# Fitting a minibinder to an L7ae-like ribosomal protein

How does a small helical protein grip a surface where greasy side chains, charged groups and exposed backbone lie side by side? Burying the greasy parts is favorable, but each polar group that loses its water needs a new partner. That was the problem posed by our target, the 50S ribosomal protein L7ae-like protein from Eubacteriales.

The target sequence was: MTDELVSLIKSSDKVVGTKQVIKAIMDGTLRCVIVSDDADGYMVDKVEKAAKSANVKVYHTASMVELGKVCGIEVAALTAGIKK

The starting minibinder, 93 residues long, was: GVSEEDLSPDERRLLEAFREMVEALEEEADEEAIERILDEIREVKPDLREILEAAYKAFGPGFSADDFYSYVLVLGNVSRELKEAIREWMESR

The predicted pose of the binder on its target:
Amino acid sequence: MTDELVSLIKSSDKVVGTKQVIKAIMDGTLRCVIVSDDADGYMVDKVEKAAKSANVKVYHTASMVELGKVCGIEVAALTAGIKK
Amino acid sequence: GVSEEDLSPDERRLLEAFREMVEALEEEADEEAIERILDEIREVKPDLREILEAAYKAFGPGFSADDFYSYVLVLGNVSRELKEAIREWMESR
Repeated sequence: MTDELVSLIKSSDKVVGTKQVIKAIMDGTLRCVIVSDDADGYMVDKVEKAAKSANVKVYHTASMVELGKVCGIEVAALTAGIKK
Repeated sequence: GVSEEDLSPDERRLLEAFREMVEALEEEADEEAIERILDEIREVKPDLREILEAAYKAFGPGFSADDFYSYVLVLGNVSRELKEAIREWMESR
């Protein structure tokens, strides 16, 4: 994960959790989403399809554990959305 | 795919608890129902129960069946056979 993306995540209002991220994508309130590549492919595809249909930029990171840490939660995160 | 007959008794209990949890999360069941299912998971795989309880508390109402599925498959330390049975069930729904 690039230093620029880490800085964006840490400095932004964010949504975590797949249900909340997909809802926010459909509501048009996100500037981008991050998905973790070590999450199950079924779930990654679900988020990517929603983001593509809503024309929301998708970034990838290698690790659910790292994403959770960067988002400031004490658990792993499959995906996160960055609020506009 | 993998048949349920290929799973150990504990793995079959985990598969059933997995199915119950997915349904409970989709129905937005109350915390008492969720805790009962977590207790079933504790009976056969207490480390997984601890991971799931931490996630449920951290996400609150945002903890979905999709998040639960990912936690079990990626972080749950479950066998390949059980992962395949879980994937097949989720895909057939």

Every structure and binding outcome here was estimated by computation, and none was measured. Each candidate put a single mutation into the running best and was compared with it. The starting design had no reliably predicted position on the target.

## 1. Y69F

Y69F rendered the binder neither more nor less potent in predicted binding. The mutation removed the hydroxyl from Tyr69, in the binder's fourth helix, and kept the ring. Neither version could be placed reliably on the target, so we had no contacts to compare, and the starting design stayed.

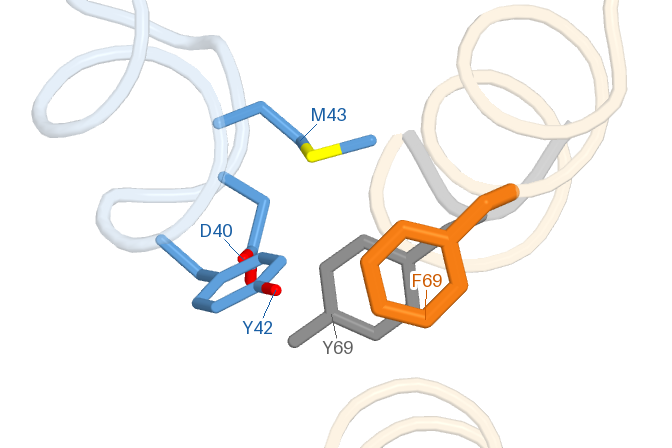
Y69F, with the old side chain in gray, the new one in orange, and target residues Asp40, Tyr42 and Met43 in blue. Here and below, any dashes link polar atoms that lie close in one sampled model; some don't hold up in repeat predictions, and the text doesn't count them.

## 2. L73V

In this model, L73V appeared to leave the binder no better or worse at binding. Leu73, also in the binder's fourth helix, became a shorter, beta-branched valine. The arrangement of the complex remained uncertain, and the leucine was retained.

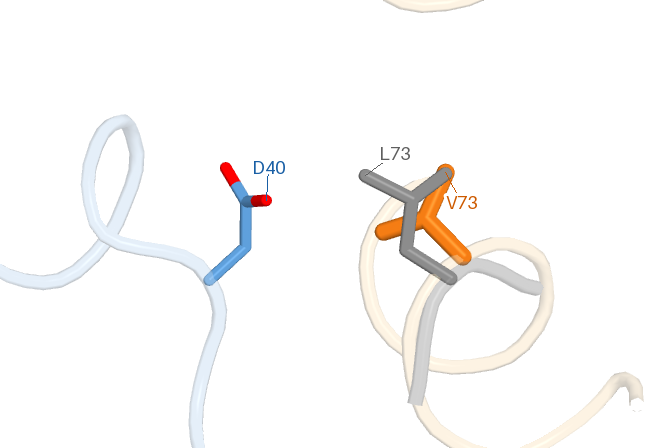
L73V, shown with target residue Asp40.

## 3. I51K

The I51K variant was predicted to gain affinity, and it became the running best. A hydrophobic side chain in the binder's third helix gave way to a flexible, positive one, and the complex now had a defined arrangement. Yet Lys51 made no consistent contact with the target, so direct interactions did not explain the gain.

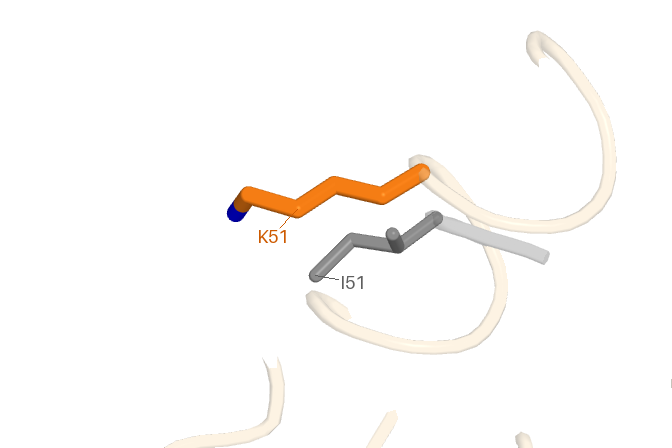
I51K, with no target residue near enough to draw.

## 4. V74R

V74R rendered the binder less potent in the prediction, and it was dropped. Val74, in the fourth helix, had nestled against the target's Asp38, Ala39 and Met64. With arginine, the binder could no longer be placed with confidence. A positive charge might look attractive beside an aspartate, but this spot probably suited a compact, nonpolar side chain better.

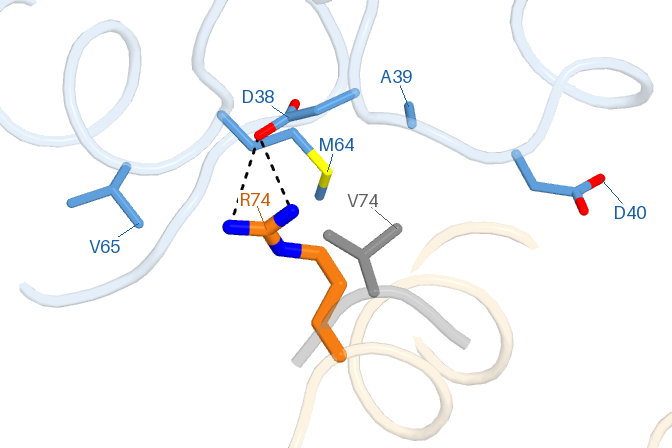
V74R among target residues Asp38, Ala39, Asp40, Met64 and Val65.

## 5. D67T

In this model, D67T appeared to leave the binder worse at binding. Asp67, in the fourth helix, had hydrogen-bonded to both the backbone and the side chain of the target's Thr18, whereas the threonine variant had no dependable docking position. A neutral hydroxyl presumably could not replace a carboxylate as an acceptor here, and the aspartate stayed.

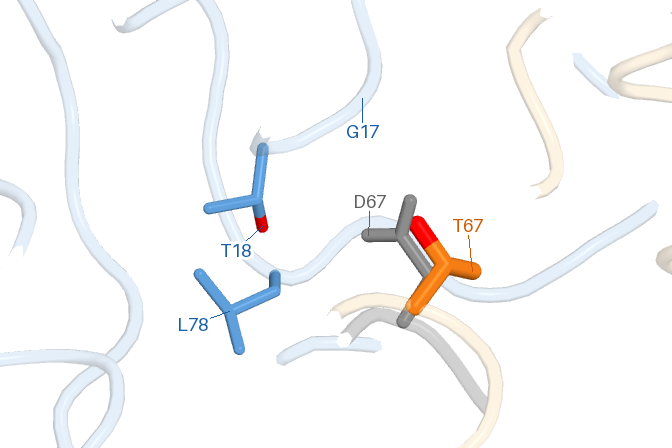
D67T beside target residues Gly17, Thr18 and Leu78.

## 6. Y71R

The Y71R variant was expected to lose affinity, so the running best stood. Tyr71, again in the fourth helix, had lain against the target's Met64 and Ala76 and hydrogen-bonded to the Ala76 backbone. Arginine left the binding geometry unresolved. It can donate hydrogen bonds, but its flexible, charged side chain was probably a poor substitute for the ring.

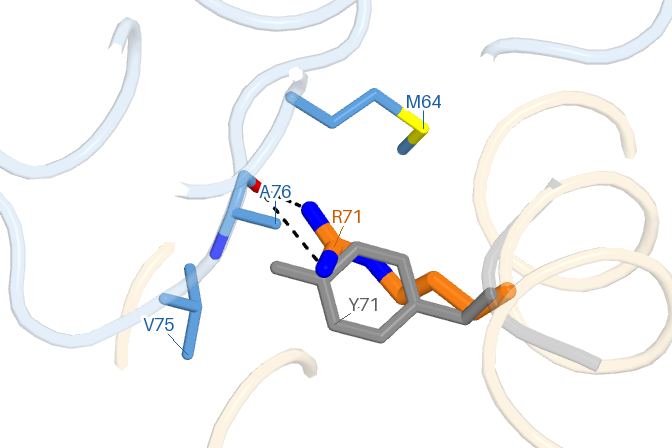
Y71R with target residues Met64, Val75 and Ala76.

## 7. G62N

G62N rendered the binder more potent in predicted binding, and it joined I51K in the running best. Gly62, in a binder loop, had only grazed the target's Gly17 and Gln20. Asparagine rested against Gln20, suggesting that a small polar side chain could reach a polar neighbor that glycine left mostly uncovered.

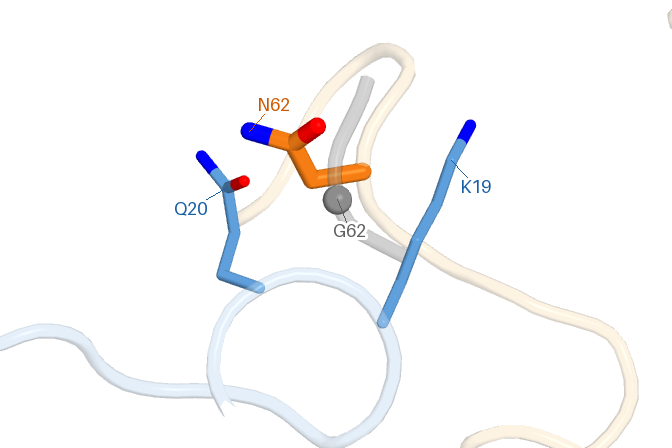
G62N near target residues Lys19 and Gln20.

## 8. E88Q

In this model, E88Q appeared to leave the binder better at binding, and it was kept. The mutation removed a negative charge from the fifth helix with little change in shape. Neither glutamate nor glutamine engaged the target persistently, so the contacts offered no explanation, although a longer-range electrostatic effect was possible.

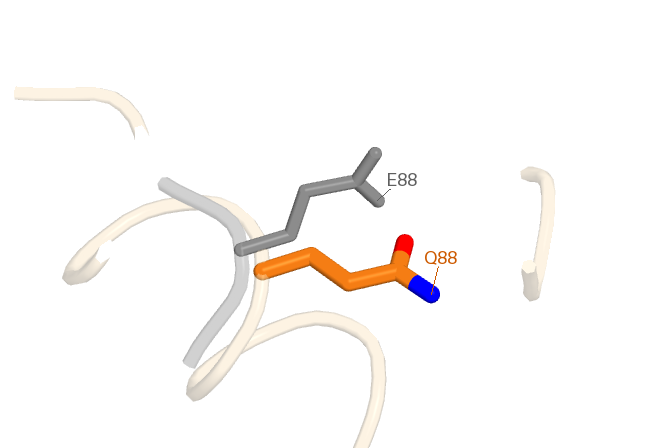
E88Q, with no target residue within drawing distance.

## 9. Y71Q

The Y71Q variant was predicted to lose a great deal of affinity and was discarded. Like tyrosine, glutamine touched the target's Ala76 and hydrogen-bonded to its backbone, but it no longer reached Met64.

The changes spread further. Binder Asp66 gained a hydrogen bond to target Tyr42, binder Asp67 met target Gly17, and binder Val74 traded target Asp38 for Val65. Meanwhile, the binder's Ala58 and Leu73 let go of the target's Val75 and Asp40, respectively. Keeping the Ala76 bond was apparently insufficient without the ring's packing.

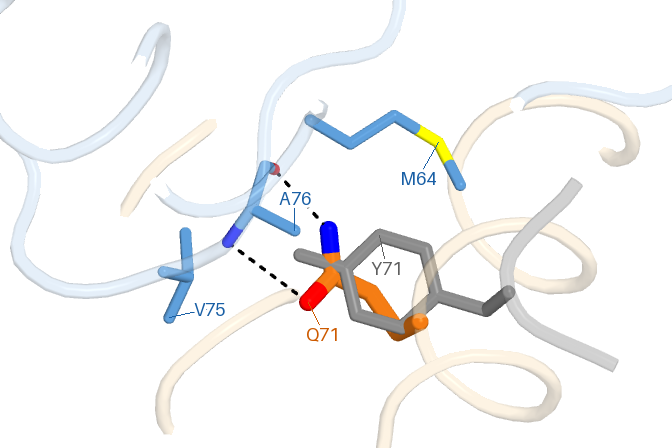
Y71Q beside target residues Met64, Val75 and Ala76.

## 10. D67T

D67T, now tried with G62N and E88Q present, rendered the binder less potent in the prediction. This time we could see what went missing: threonine lost the hydrogen bonds to target Thr18 and found no lasting contact in their place. Binder Asn62 gained a hydrogen bond to target Gln20, and binder Ser64 leaned on target Lys19, but these evidently did not compensate. Asp67 was retained.

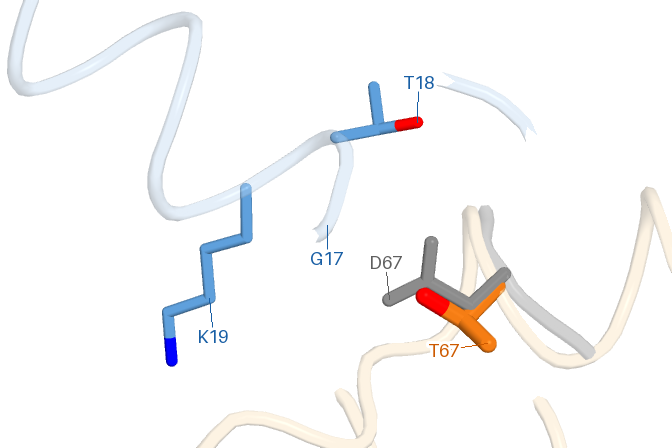
D67T with target residues Gly17, Thr18 and Lys19.

## 11. N62G

In this model, N62G appeared to leave the binder far worse at binding. Restoring glycine to the loop exchanged packing against the target's Gln20 for a faint brush with Gly17 and Gln20. Both the lost contact and glycine's greater flexibility may have contributed, and Asn62 stayed.

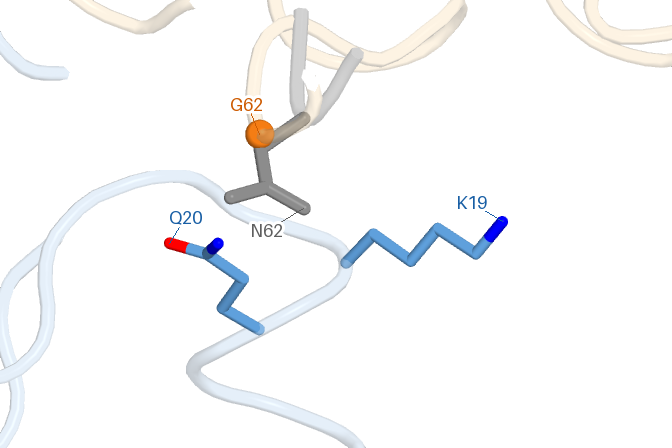
N62G near target residues Lys19 and Gln20.

## 12. F59L

The F59L variant was expected to lose affinity and was set aside. Phe59, in the third helix, had covered a hydrophobic patch formed by the target's Val16, Ile73 and Val75. Leucine only skimmed Val16, although binder Asn62 gained a hydrogen bond to target Gln20. The smaller side chain probably could not span the patch.

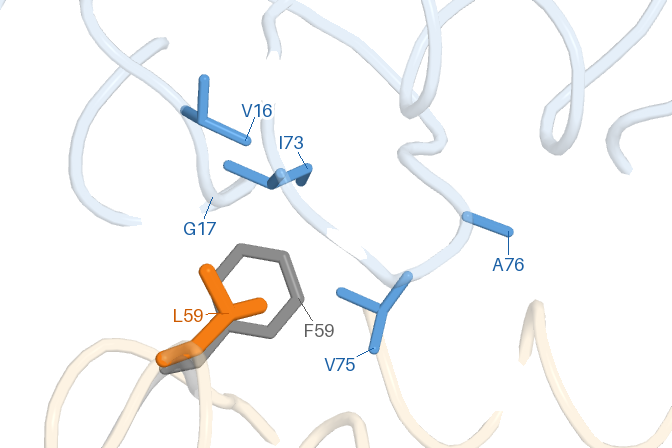
F59L among target residues Val16, Gly17, Ile73, Val75 and Ala76.

## 13. Y71I

Y71I rendered the binder far less potent in predicted binding, and it was not kept. Where tyrosine had engaged the target's Met64 and Ala76, isoleucine gave no trustworthy arrangement of the complex. Charged, polar and aliphatic replacements had now all fallen short, suggesting that this position benefited from a ring and a hydrogen-bonding tip together.

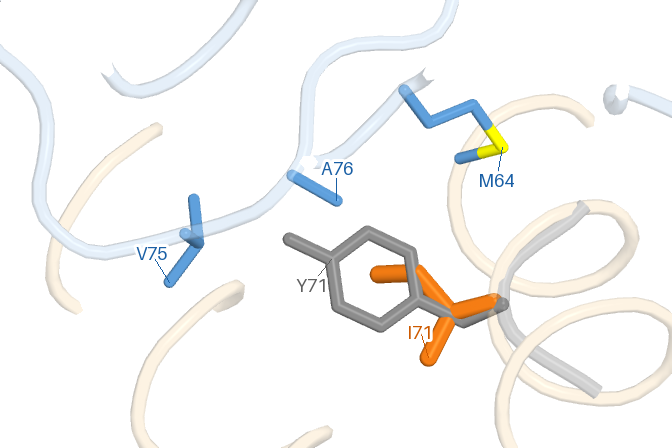
Y71I with target residues Met64, Val75 and Ala76.

## 14. R87L

In this model, R87L appeared to leave the binder worse at binding. Arg87, in the fifth helix, had formed a salt bridge with the target's Asp40, which leucine scarcely reached. Losing that charge pair was the likely cost, and the running best kept its arginine.

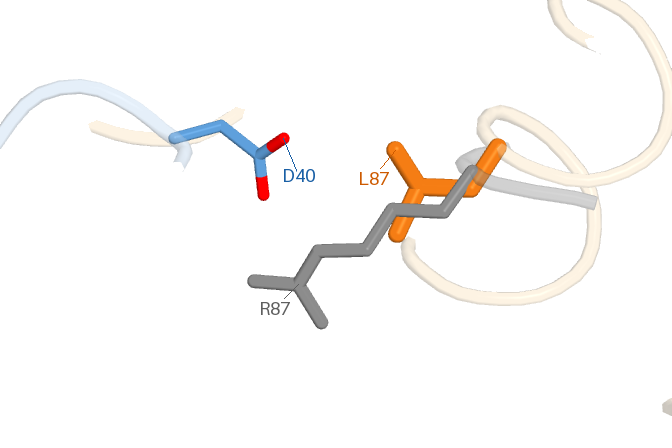
R87L beside target residue Asp40.

## 15. F59Y

The F59Y variant was predicted to gain affinity, and it became the running best. The ring still covered the target's Ile73 and Val75, touched Gly17 in place of Val16, and now carried a hydroxyl. The residue also gained a hydrogen bond to the target's Ala76 backbone.

Nearby, binder Asn62 hydrogen-bonded to target Gln20, and binder Asp67 settled against target Gly17 and Thr18. Tyrosine seemed to preserve the reach that leucine lacked while adding a polar anchor.

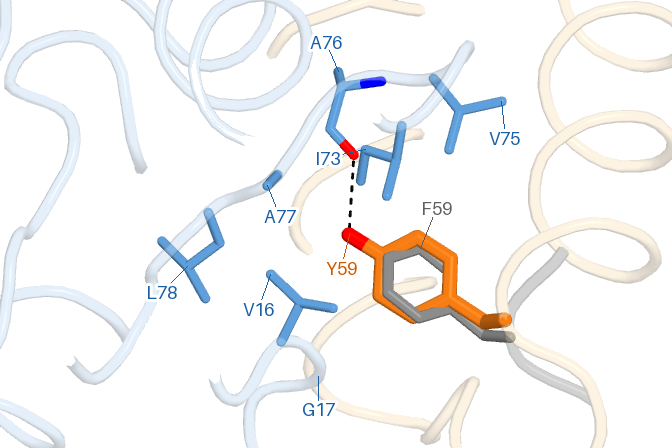
F59Y among target residues including Val16, Gly17, Ile73, Val75 and Ala76.

## 16. D66S

D66S rendered the binder far less potent in the prediction, so the aspartate stayed. Asp66, in the fourth helix, had sat against the target's Thr18 and Met43 and formed a salt bridge with its Lys46. Serine preserved the packing but lost the bridge, while binder Tyr59 picked up target Val16. That pointed to the negative charge as the important feature.

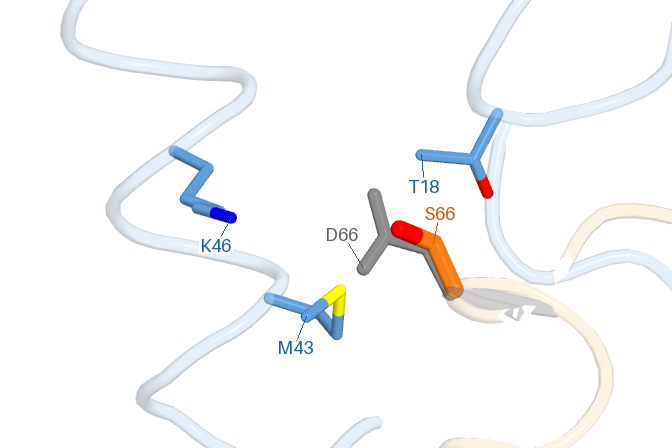
D66S with target residues Thr18, Met43 and Lys46.

## 17. E91Q

In this model, E91Q appeared to leave the binder better at binding, and it was adopted. Glu91, in the fifth helix, had no regular partner on the target, whereas glutamine lay against the target's Tyr42. A neutral amide sheds water more easily than a carboxylate, which may have helped it settle beside the ring.

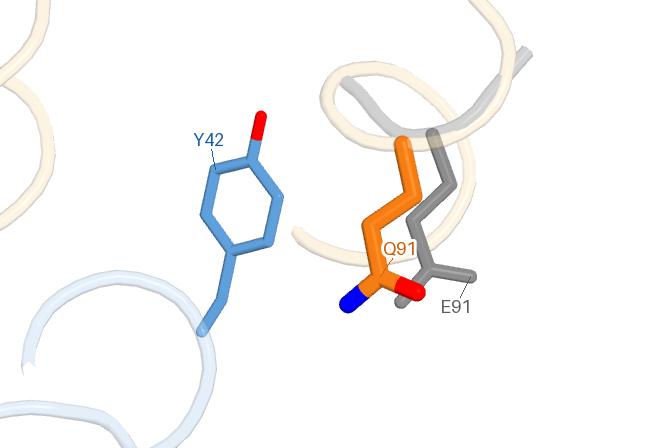
E91Q beside target residue Tyr42.

## What this target wanted from a binder

The best design overall was: GVSEEDLSPDERRLLEAFREMVEALEEEADEEAIERILDEIREVKPDLREKLEAAYKAYGPNFSADDFYSYVLVLGNVSRELKEAIRQWMQSR

It combined I51K, F59Y, G62N, E88Q and E91Q. Its predicted binding was far better than that of the starting design, and its interface was modelled with confidence.

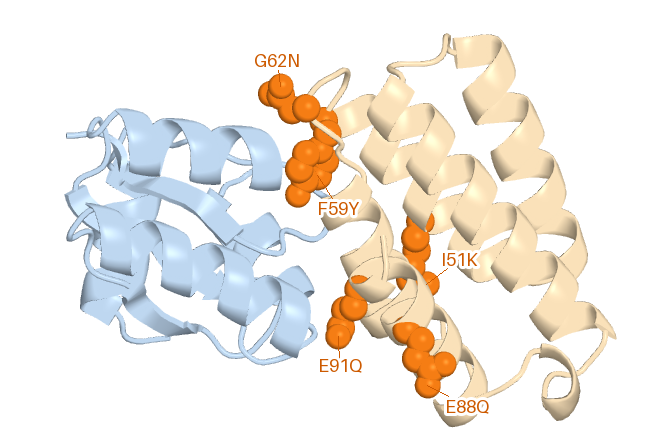
The final complex, with the target in pale blue, the binder in pale orange, and side chains that differ from the start as orange spheres.

The binder's fourth helix carried much of the interface. There, the predictions favored aspartate at 66 to pair with target Lys46, aspartate at 67 to hydrogen-bond with target Thr18, tyrosine at 71 against target Met64 and Ala76, and a compact valine at 74. The binder's Tyr69 and Leu73 both met target Asp40, but they were varied only while the complex was undefined, so their tolerance for change remained open.

Around that helix, the predictions favored tyrosine at 59, covering target Ile73 and Val75 while bonding to the Ala76 backbone, and asparagine at 62 facing target Gln20. In the fifth helix, they favored arginine at 87 opposite target Asp40 and a neutral glutamine at 91 beside target Tyr42. The binder's Lys51 and Gln88 were also preferred, for reasons the contacts did not reveal.

The changes to avoid, by these predictions, were replacing the rings at 59 and 71 with nonaromatic side chains, removing charges that had partners, putting a long, charged arginine at 74, and returning position 62 to glycine. Overall, they favored a binder that covered the greasy patches with rings while offering the neighboring backbone and charged groups a matching partner.